# Nanobody mutations against an immunoglobulin V-set domain

A tyrosine, with a lysine two positions along the same strand, marks this site on an immunoglobulin V-set domain-containing protein from Carnivora. The binder was a 115-residue nanobody (VHH). All structures and changes in binding described here were computed, and none was measured.

Target sequence: MLGFYFLGHSFICQKAEVRGPEGGTLTAYCKYTSGWESYKKWWCRGKHWNSCRILVKTTGSERLMKKGQASIQDDHGIRTINMTLEELRRDDADTYRCGIEKTGKDLGYKFSVIIDPGRGPPP

Starting nanobody: EVQLVESGGGLVQAGESLRLSCAASGSISDQALMGWYRQPPGKQREGVAAILQDGETFYAESVKGRFAISKANAKNTVYLQMNSLRPEDTAVYYCKVGQGLTPYWGQGTQVTVSS

Folding the sequences together gives this model.
């Protein structure tokens, strides 16, 4: 029995809100319950499920996958998904989702990304 | 550059406890994931437990409730308390620090649990 079976969730992000500094790198983690290790994992940007733009996906393995400023890597042992966004800009602040690709509707969990300003005032 | 020094491994009997320590030197990011991986004889290295700088913890299902990961803030030191040890916990235990895309690994410490 997976830990989140009774709630209908197989998947929880570490936090509902993740912060990163302007110009830096943001790292976020989501964890999943037993049984999803070999499934493809993904993350996307967008407030609404139907319009969330996929940034990058894993292949079902633990291989790091990178596309543009976004990366994703799965750790099957501790059942975590490590997601990074590099070279942060203020307009990277948005709602994001991580998820698991499966037959039928994908499993997913949303979180907010906040970009902390760099040094000095914005233009 | 991060360097990792593990200690605390050894030979114990089933049911006993061990505490592993990993001291990290160098610059550790406030978003780093520090943790323990193990490689059982003849098997692939697997994740055991990990902790974020804010204290959030992650555990393999096989060690949940028996192992506890913790950190000492000012020392950049991570501990793995291993209780109720079983022969299947026998492995080389490696400390890992992941920050950004660069993993750093310790040399490993042997834990052997006899029945």
């Amino acid at each position: 029995m997976l830990g989140f079976y009774f709630l209908g969730h197989s998947f929880i992000c570490q936090k509902a809100e993740v912060r990163g500094p302007e110009g830096g790198t943001l790292t976020a983690y989501c964890k999943y319950t037993s049984g999803w290790e070999s499934y493809k994992k993904w993350w996307c940007r967008g407030k609404h499920w139907n319009s969330c733009r996929i940034l990058v996906k894993t292949t079902g393995s633990e291989r790091l996958m990178k596309k543009g400023q976004a990366s994703i890597q799965d750790d099957h042992g501790i059942r975590t998904i490590n997601m990074t966004l590099e070279e942060l800009r203020r307009d990277d602040a948005d709602t994001y989702r991580c998820g698991i690709e499966k037959t039928g509707k994908d499993l997913g969990y949303k979180f907010s990304v906040i970009i902390d300003p760099g040094r000095g005032p914005p233009p | 550059e991060v360097q990792l020094v593990e200690s605390g491994g050894g030979l114990v009997q089933a049911g006993e406890s061990l505490r592993l320590s990993c001291a990290a030197s160098g610059s550790i990011s406030d978003q780093a994931l520090m943790g323990w991986y193990r490689q059982p004889p003849g098997k692939q290295r697997e994740g055991v437990a990990a902790i974020l700088q804010d204290g959030e913890t992650f555990y393999a299902e096989s060690v949940k409730g028996r192992f506890a990961i913790s950190k000492a803030n000012a020392k950049n030191t991570v501990y793995l308390q291993m209780n109720s040890l079983r022969p299947e916990d026998t492995a080389v235990y490696y400390c890992k620090v992941g920050q950004g895309l660069t993993p750093y690994w310790g040399q490993g410490t042997q834990v052997t649990v006899s029945s």

Numbering runs sequentially along each chain and follows no antibody scheme. Each trial mutated the current lead and was compared with it, and mutations were carried forward only where stated. The first lead was the starting nanobody, which could not be placed on the target with confidence.

## 1. L101F

Binder L101, in CDR3, had no reliable contacts when it was replaced with the larger, aromatic phenylalanine. The L101F change was predicted to hurt binding. The variant's placement was also uncertain, so contacts offered no explanation.

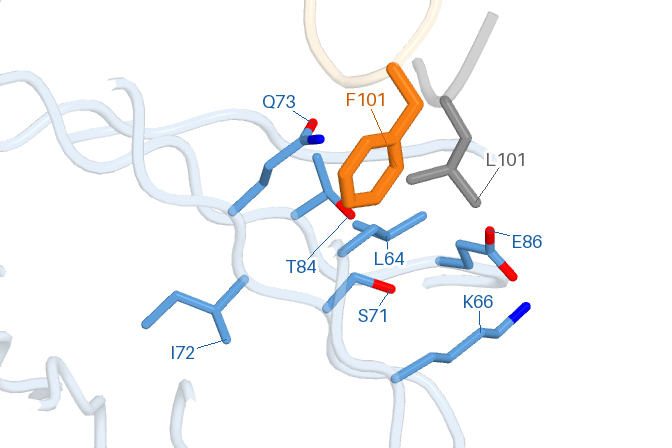
L101F near target L64, S71, Q73 and T84, with the old side chain in gray, the new one in orange and target residues in blue. Only one of the repeated predictions is pictured each time, with dashes for its possible hydrogen bonds; the text follows the consensus of the predictions, so the two can differ.

## 2. A50V

A50V added branching to a small CDR2 residue with no established partner. Introduced into the current lead, it produced a predicted loss in binding. No dependable binding mode emerged, and crowding was only a possible cause.

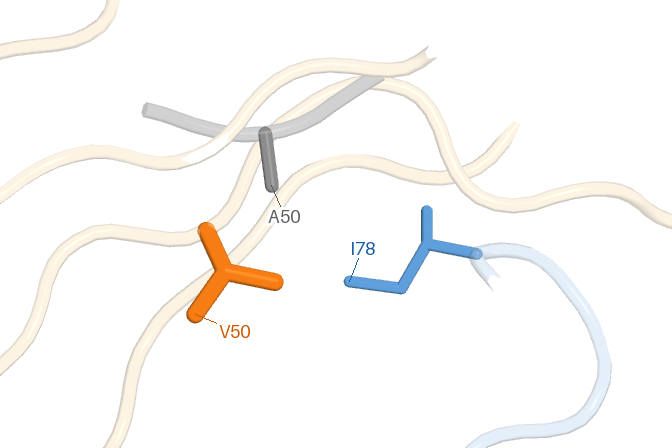
A50V beside target I78.

## 3. G98D

G98D put an acidic side chain on a CDR3 glycine whose contacts were unknown. Predicted binding went down against the current lead. Aspartate adds charge and restricts the backbone, but without a trustworthy complex neither effect could be blamed.

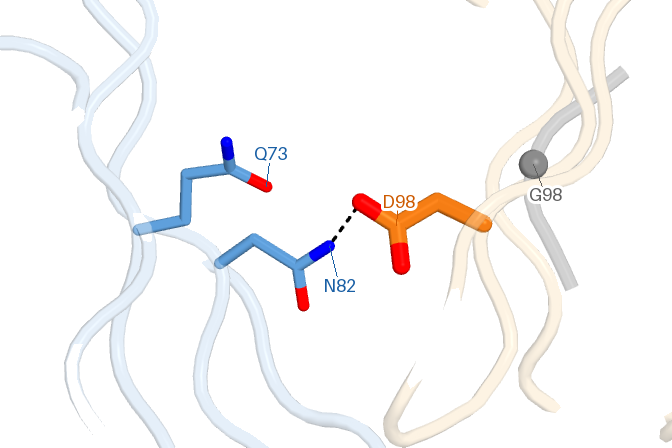
G98D with target Q73 and N82.

## 4. L52I

L52I moved the branch of a CDR2 side chain, also without known contacts, closer to the backbone. The binder bearing L52I underperformed the current lead in the prediction. Its position on the target remained unresolved, as did the reason.

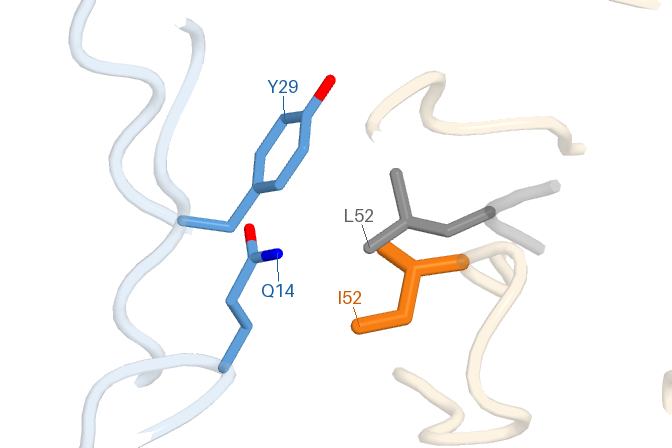
L52I with target Q14 and Y29.

## 5. L33I/G100F

This trial paired L33I in CDR1 with G100F in CDR3, neither original residue having a defined contact. For L33I/G100F, the model expected binding to rise sharply, and the double mutant became the current lead.

The nanobody now had a credible binding mode. Its F100 lay against target T25 and T27, while I33 only grazed target I78 and N82. A ring covering the threonine methyl groups could bury surface that glycine cannot, but neither mutation was tested alone, so the credit could not be divided.

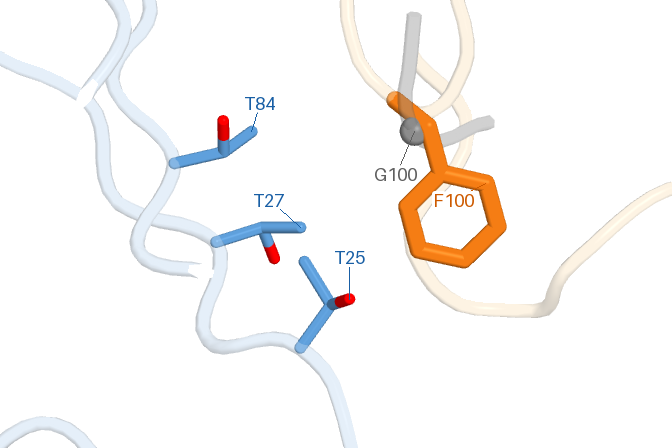
G100F with target T25, T27 and T84.

## 6. L52T

Binder L52, which rested against target Y29 and K31, was changed to threonine. Modeling suggested that, upon L52T, the binder lost much of its affinity. It could no longer be placed reliably. Threonine is shorter and more polar, and probably covered the ring and lysine stem poorly. Like isoleucine in trial 4, it also branches next to the backbone.

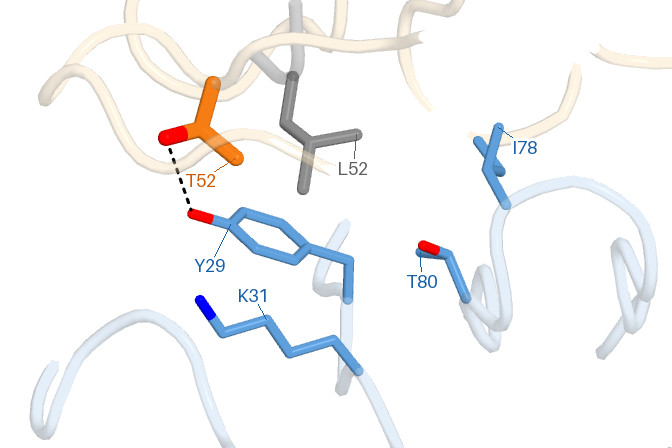
L52T among target Y29, K31, I78 and T80.

## 7. Q53R

Q53R put arginine in place of a CDR2 glutamine that leaned on target Y29. The change was predicted to hurt binding badly. The binding mode became uncertain. A positive charge may have been unwelcome in a loop facing target K15 and K31.

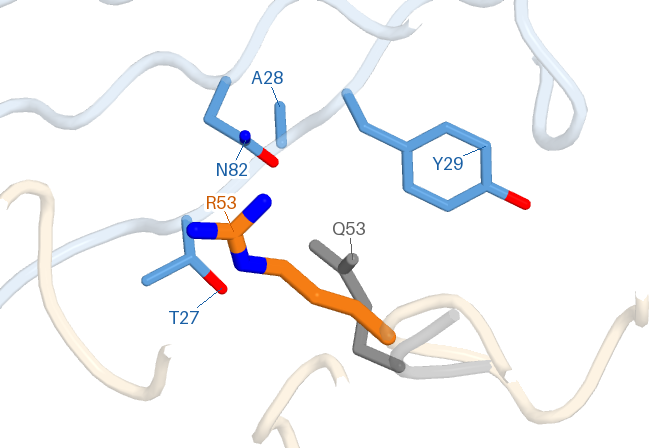
Q53R, laid onto the earlier design's pose, with target T27, A28, Y29 and N82.

## 8. E56Q

Binder E56, in CDR2, lay against target K31 and formed a salt bridge with it. Introduced into the current lead, E56Q produced a large predicted loss in binding. No convincing complex remained. Glutamine keeps the shape of glutamate but lacks its charge, which pointed to the salt bridge as the important feature.

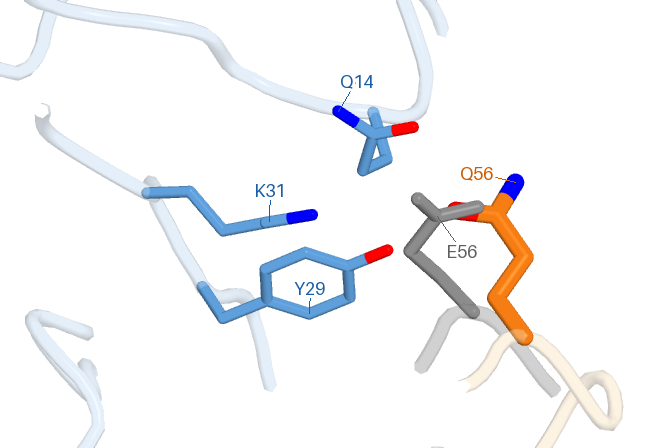
E56Q, laid onto the earlier design's pose, with target Q14, Y29 and K31.

## 9. D54G

D54G removed a CDR2 side chain that touched target K15 and Y29 and hydrogen-bonded to the tyrosine. Computed binding fell far below that of the current lead. The model no longer settled on a placement. Glycine cannot supply that side-chain bond, and it may also have loosened the loop.

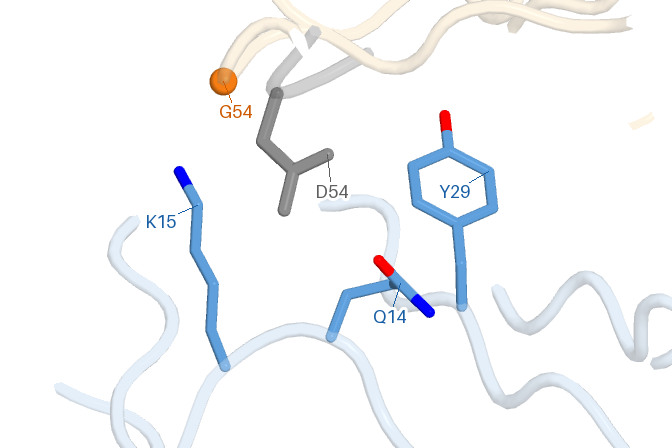
D54G with target Q14, K15 and Y29.

## 10. E56D

E56D shortened the acidic side chain that contacted and ion-paired with target K31. The binder bearing E56D was predicted to outperform the current lead, and took its place.

D56 kept the salt bridge, although it no longer packed against the lysine. Aspartate has fewer rotatable bonds to immobilize, so it may have made the same ion pair at lower cost.

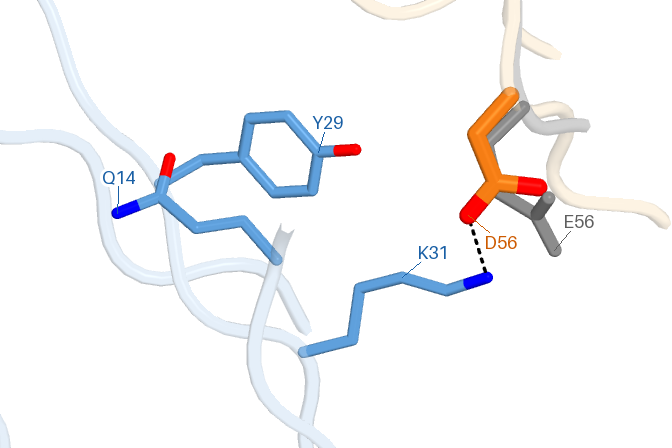
E56D with target Q14, Y29 and K31.

## 11. Q31S

Binder Q31, in CDR1, touched target T27 and hydrogen-bonded to both its side chain and its backbone. For Q31S, the model expected binding to hold, and the current lead was unchanged. Serine lost the backbone bond but kept the other interactions with T27, which were apparently enough.

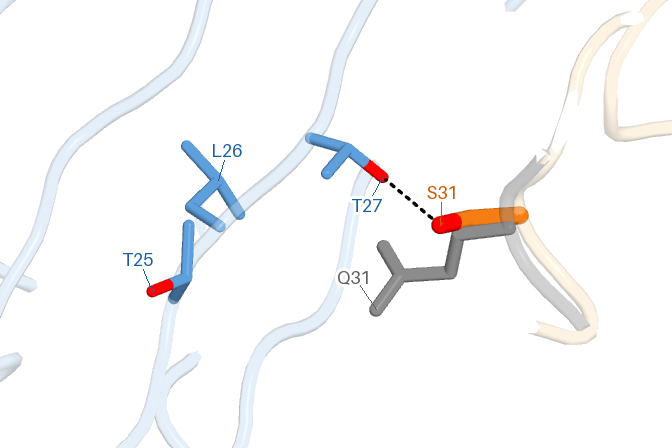
Q31S beside target T25, L26 and T27.

## 12. D54T

D54T put threonine in place of the aspartate that contacted target K15 and hydrogen-bonded to target Y29. Modeling suggested that the binder lost a great deal of affinity. Its placement became unreliable. Together with D54G, this implied that a small polar group could not stand in for the carboxylate's charge or geometry.

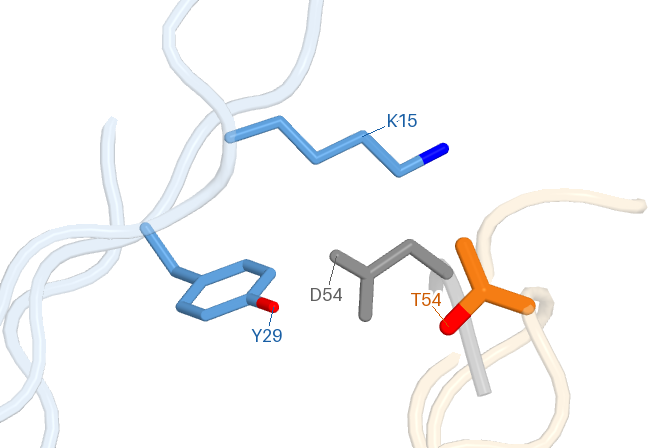
D54T, laid onto the earlier design's pose, with target K15 and Y29.

## 13. Q53W

In the current lead, binder Q53 touched target Y29 and hydrogen-bonded to the side chain and backbone of target T27. The Q53W change was predicted to be neutral for binding and was not kept.

Tryptophan spread over target T27, A28 and Y29 without those hydrogen bonds. Binder L52 also lost contact with target K31, and binder F100 with target T27. The new packing may have offset these losses. Since a bulky ring fitted, charge seemed a likelier problem than size for arginine in trial 7.

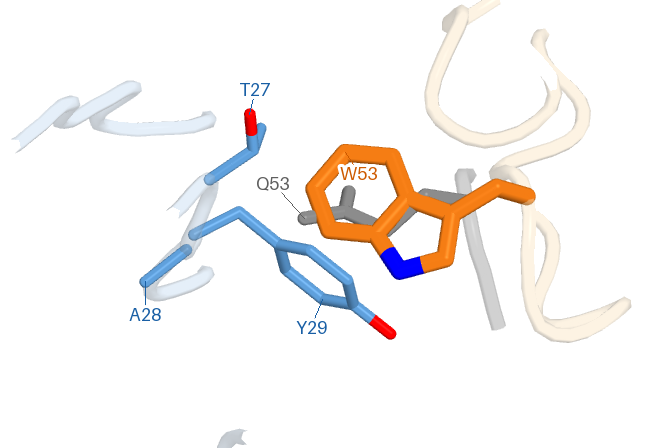
Q53W with target T27, A28 and Y29.

## 14. L101F

L101F was tried again, now with the binder's leucine seated among target L64, S71, I72, Q73, N82 and T84. Introduced into the current lead, it produced a predicted loss in binding.

Phenylalanine reached target M83 but left I72. Binder Y37 stopped packing on target D75, and binder F100 on target T27. The rigid ring probably fitted this patch less well and displaced its neighbors, in keeping with trial 1.

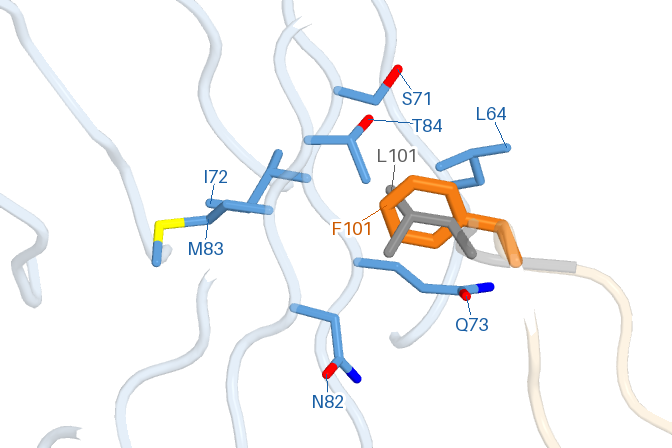
L101F among target L64, S71, I72, Q73, N82, M83 and T84.

## 15. A50L

A50L enlarged the binder alanine that sat against target I78. Predicted binding was far down against the current lead. The complex could no longer be modeled with confidence. As valine had also fared worse, the space beside I78 seemed to fit little more than a methyl group.

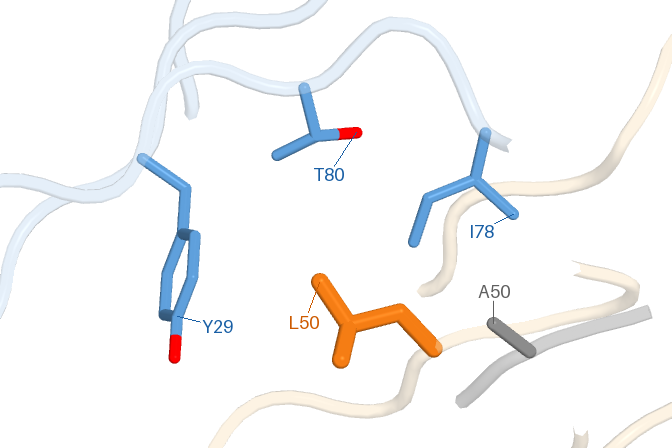
A50L with target Y29, I78 and T80.

## 16. L52Y

L52Y put tyrosine in place of the binder leucine lying on target Y29 and K31. The binder bearing L52Y was predicted to outperform the current lead by a wide margin, and replaced it.

Y52 kept those contacts and extended to target T80, where it both packed and made a hydrogen bond. Binder Q31 also gained a hydrogen bond to the backbone of target T25. A long, flat side chain with a polar tip appeared to span a surface that isoleucine and threonine could not.

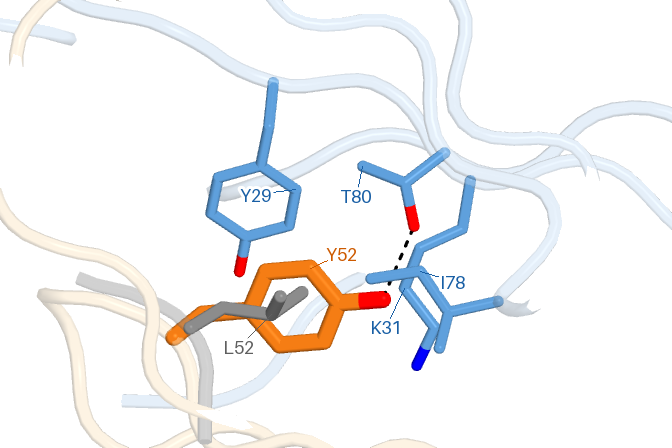
L52Y among target Y29, K31, I78 and T80.

## 17. D54W/D56Y

Two binder aspartates became aromatics: D54, which touched and hydrogen-bonded to target Y29, and D56, the salt-bridge partner of target K31. For D54W/D56Y, the model expected binding to fall steeply.

W54 rested on target K15 and Y56 merely brushed target Q14, leaving the original interactions unreplaced. Binder I33 gained contact with target Y29, but binder Q31 lost its bond to target T25 and binder L101 lost contact with target I72. Removing both negative charges was a plausible cause, though the mutations' separate shares were unknown.

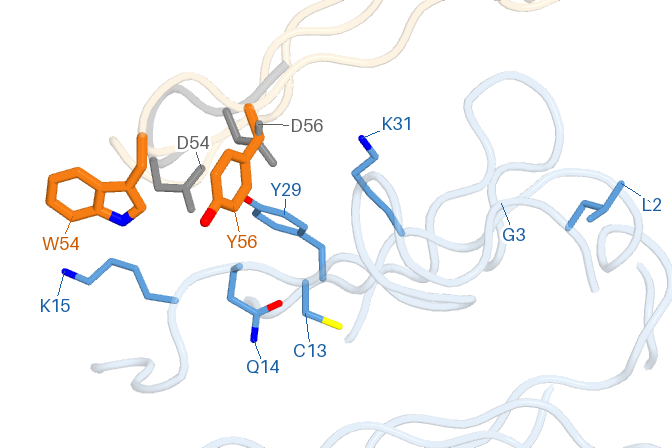
D54W/D56Y with target Q14, K15, Y29 and K31.

## 18. D56T

D56T replaced the binder aspartate paired with target K31 by a neutral residue of similar size. Modeling suggested that, upon D56T, the binder lost affinity. Threonine made only glancing contact with target Y29 and K31, and binder Q31 again lost its bond to target T25. As with E56Q, the missing charge was the likely reason.

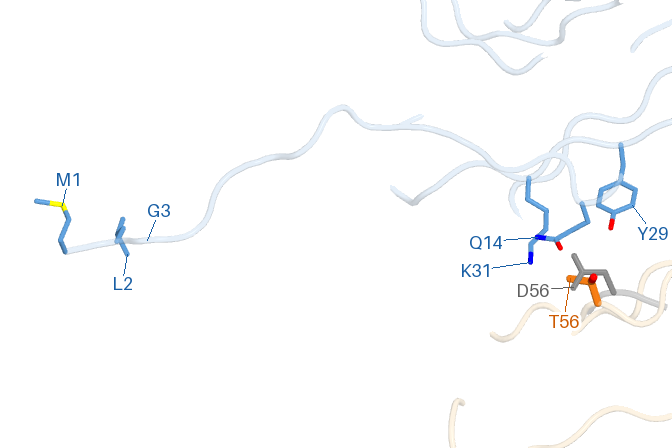
D56T with target Q14, Y29 and K31.

## What the predictions favored

The best design was the lead from trial 16, carrying L33I/L52Y/E56D/G100F. Its interface was modeled with confidence, and its predicted binding was far better than that of the starting nanobody.

Final nanobody: EVQLVESGGGLVQAGESLRLSCAASGSISDQAIMGWYRQPPGKQREGVAAIYQDGDTFYAESVKGRFAISKANAKNTVYLQMNSLRPEDTAVYYCKVGQFLTPYWGQGTQVTVSS

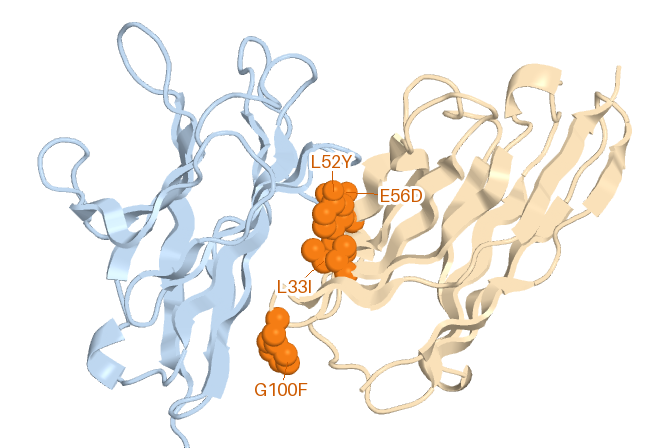
The final complex, with the target in pale blue, the binder in pale orange and side chains that differ from the start as orange spheres.

The predictions favored a CDR2 fitted around target Y29 and K31. That meant tyrosine at binder position 52 reaching target T80, aspartate at 54 bonding to Y29, and an acid at 56, preferably aspartate, pairing with K31. Binder position 50 was best left as alanine against target I78.

In CDR3, leucine was preferred at 101, on the patch around target L64, I72 and T84. F100 covered target T25 and T27, although its benefit was seen only together with I33. Binder Y37 and K96 engaged target D75, binder F58 lay on target I78 and R79, and the backbone of binder T57 bonded to target K31, but none of these positions was varied.

Binder positions 31 and 53 were more forgiving, accepting serine and tryptophan respectively. The predictions argued against removing the acid at 54 or 56, enlarging 50, or placing β-branched residues at 52, arginine at 53 or phenylalanine at 101. Aspartate at 98 was also disfavored, though tested only in the starting nanobody.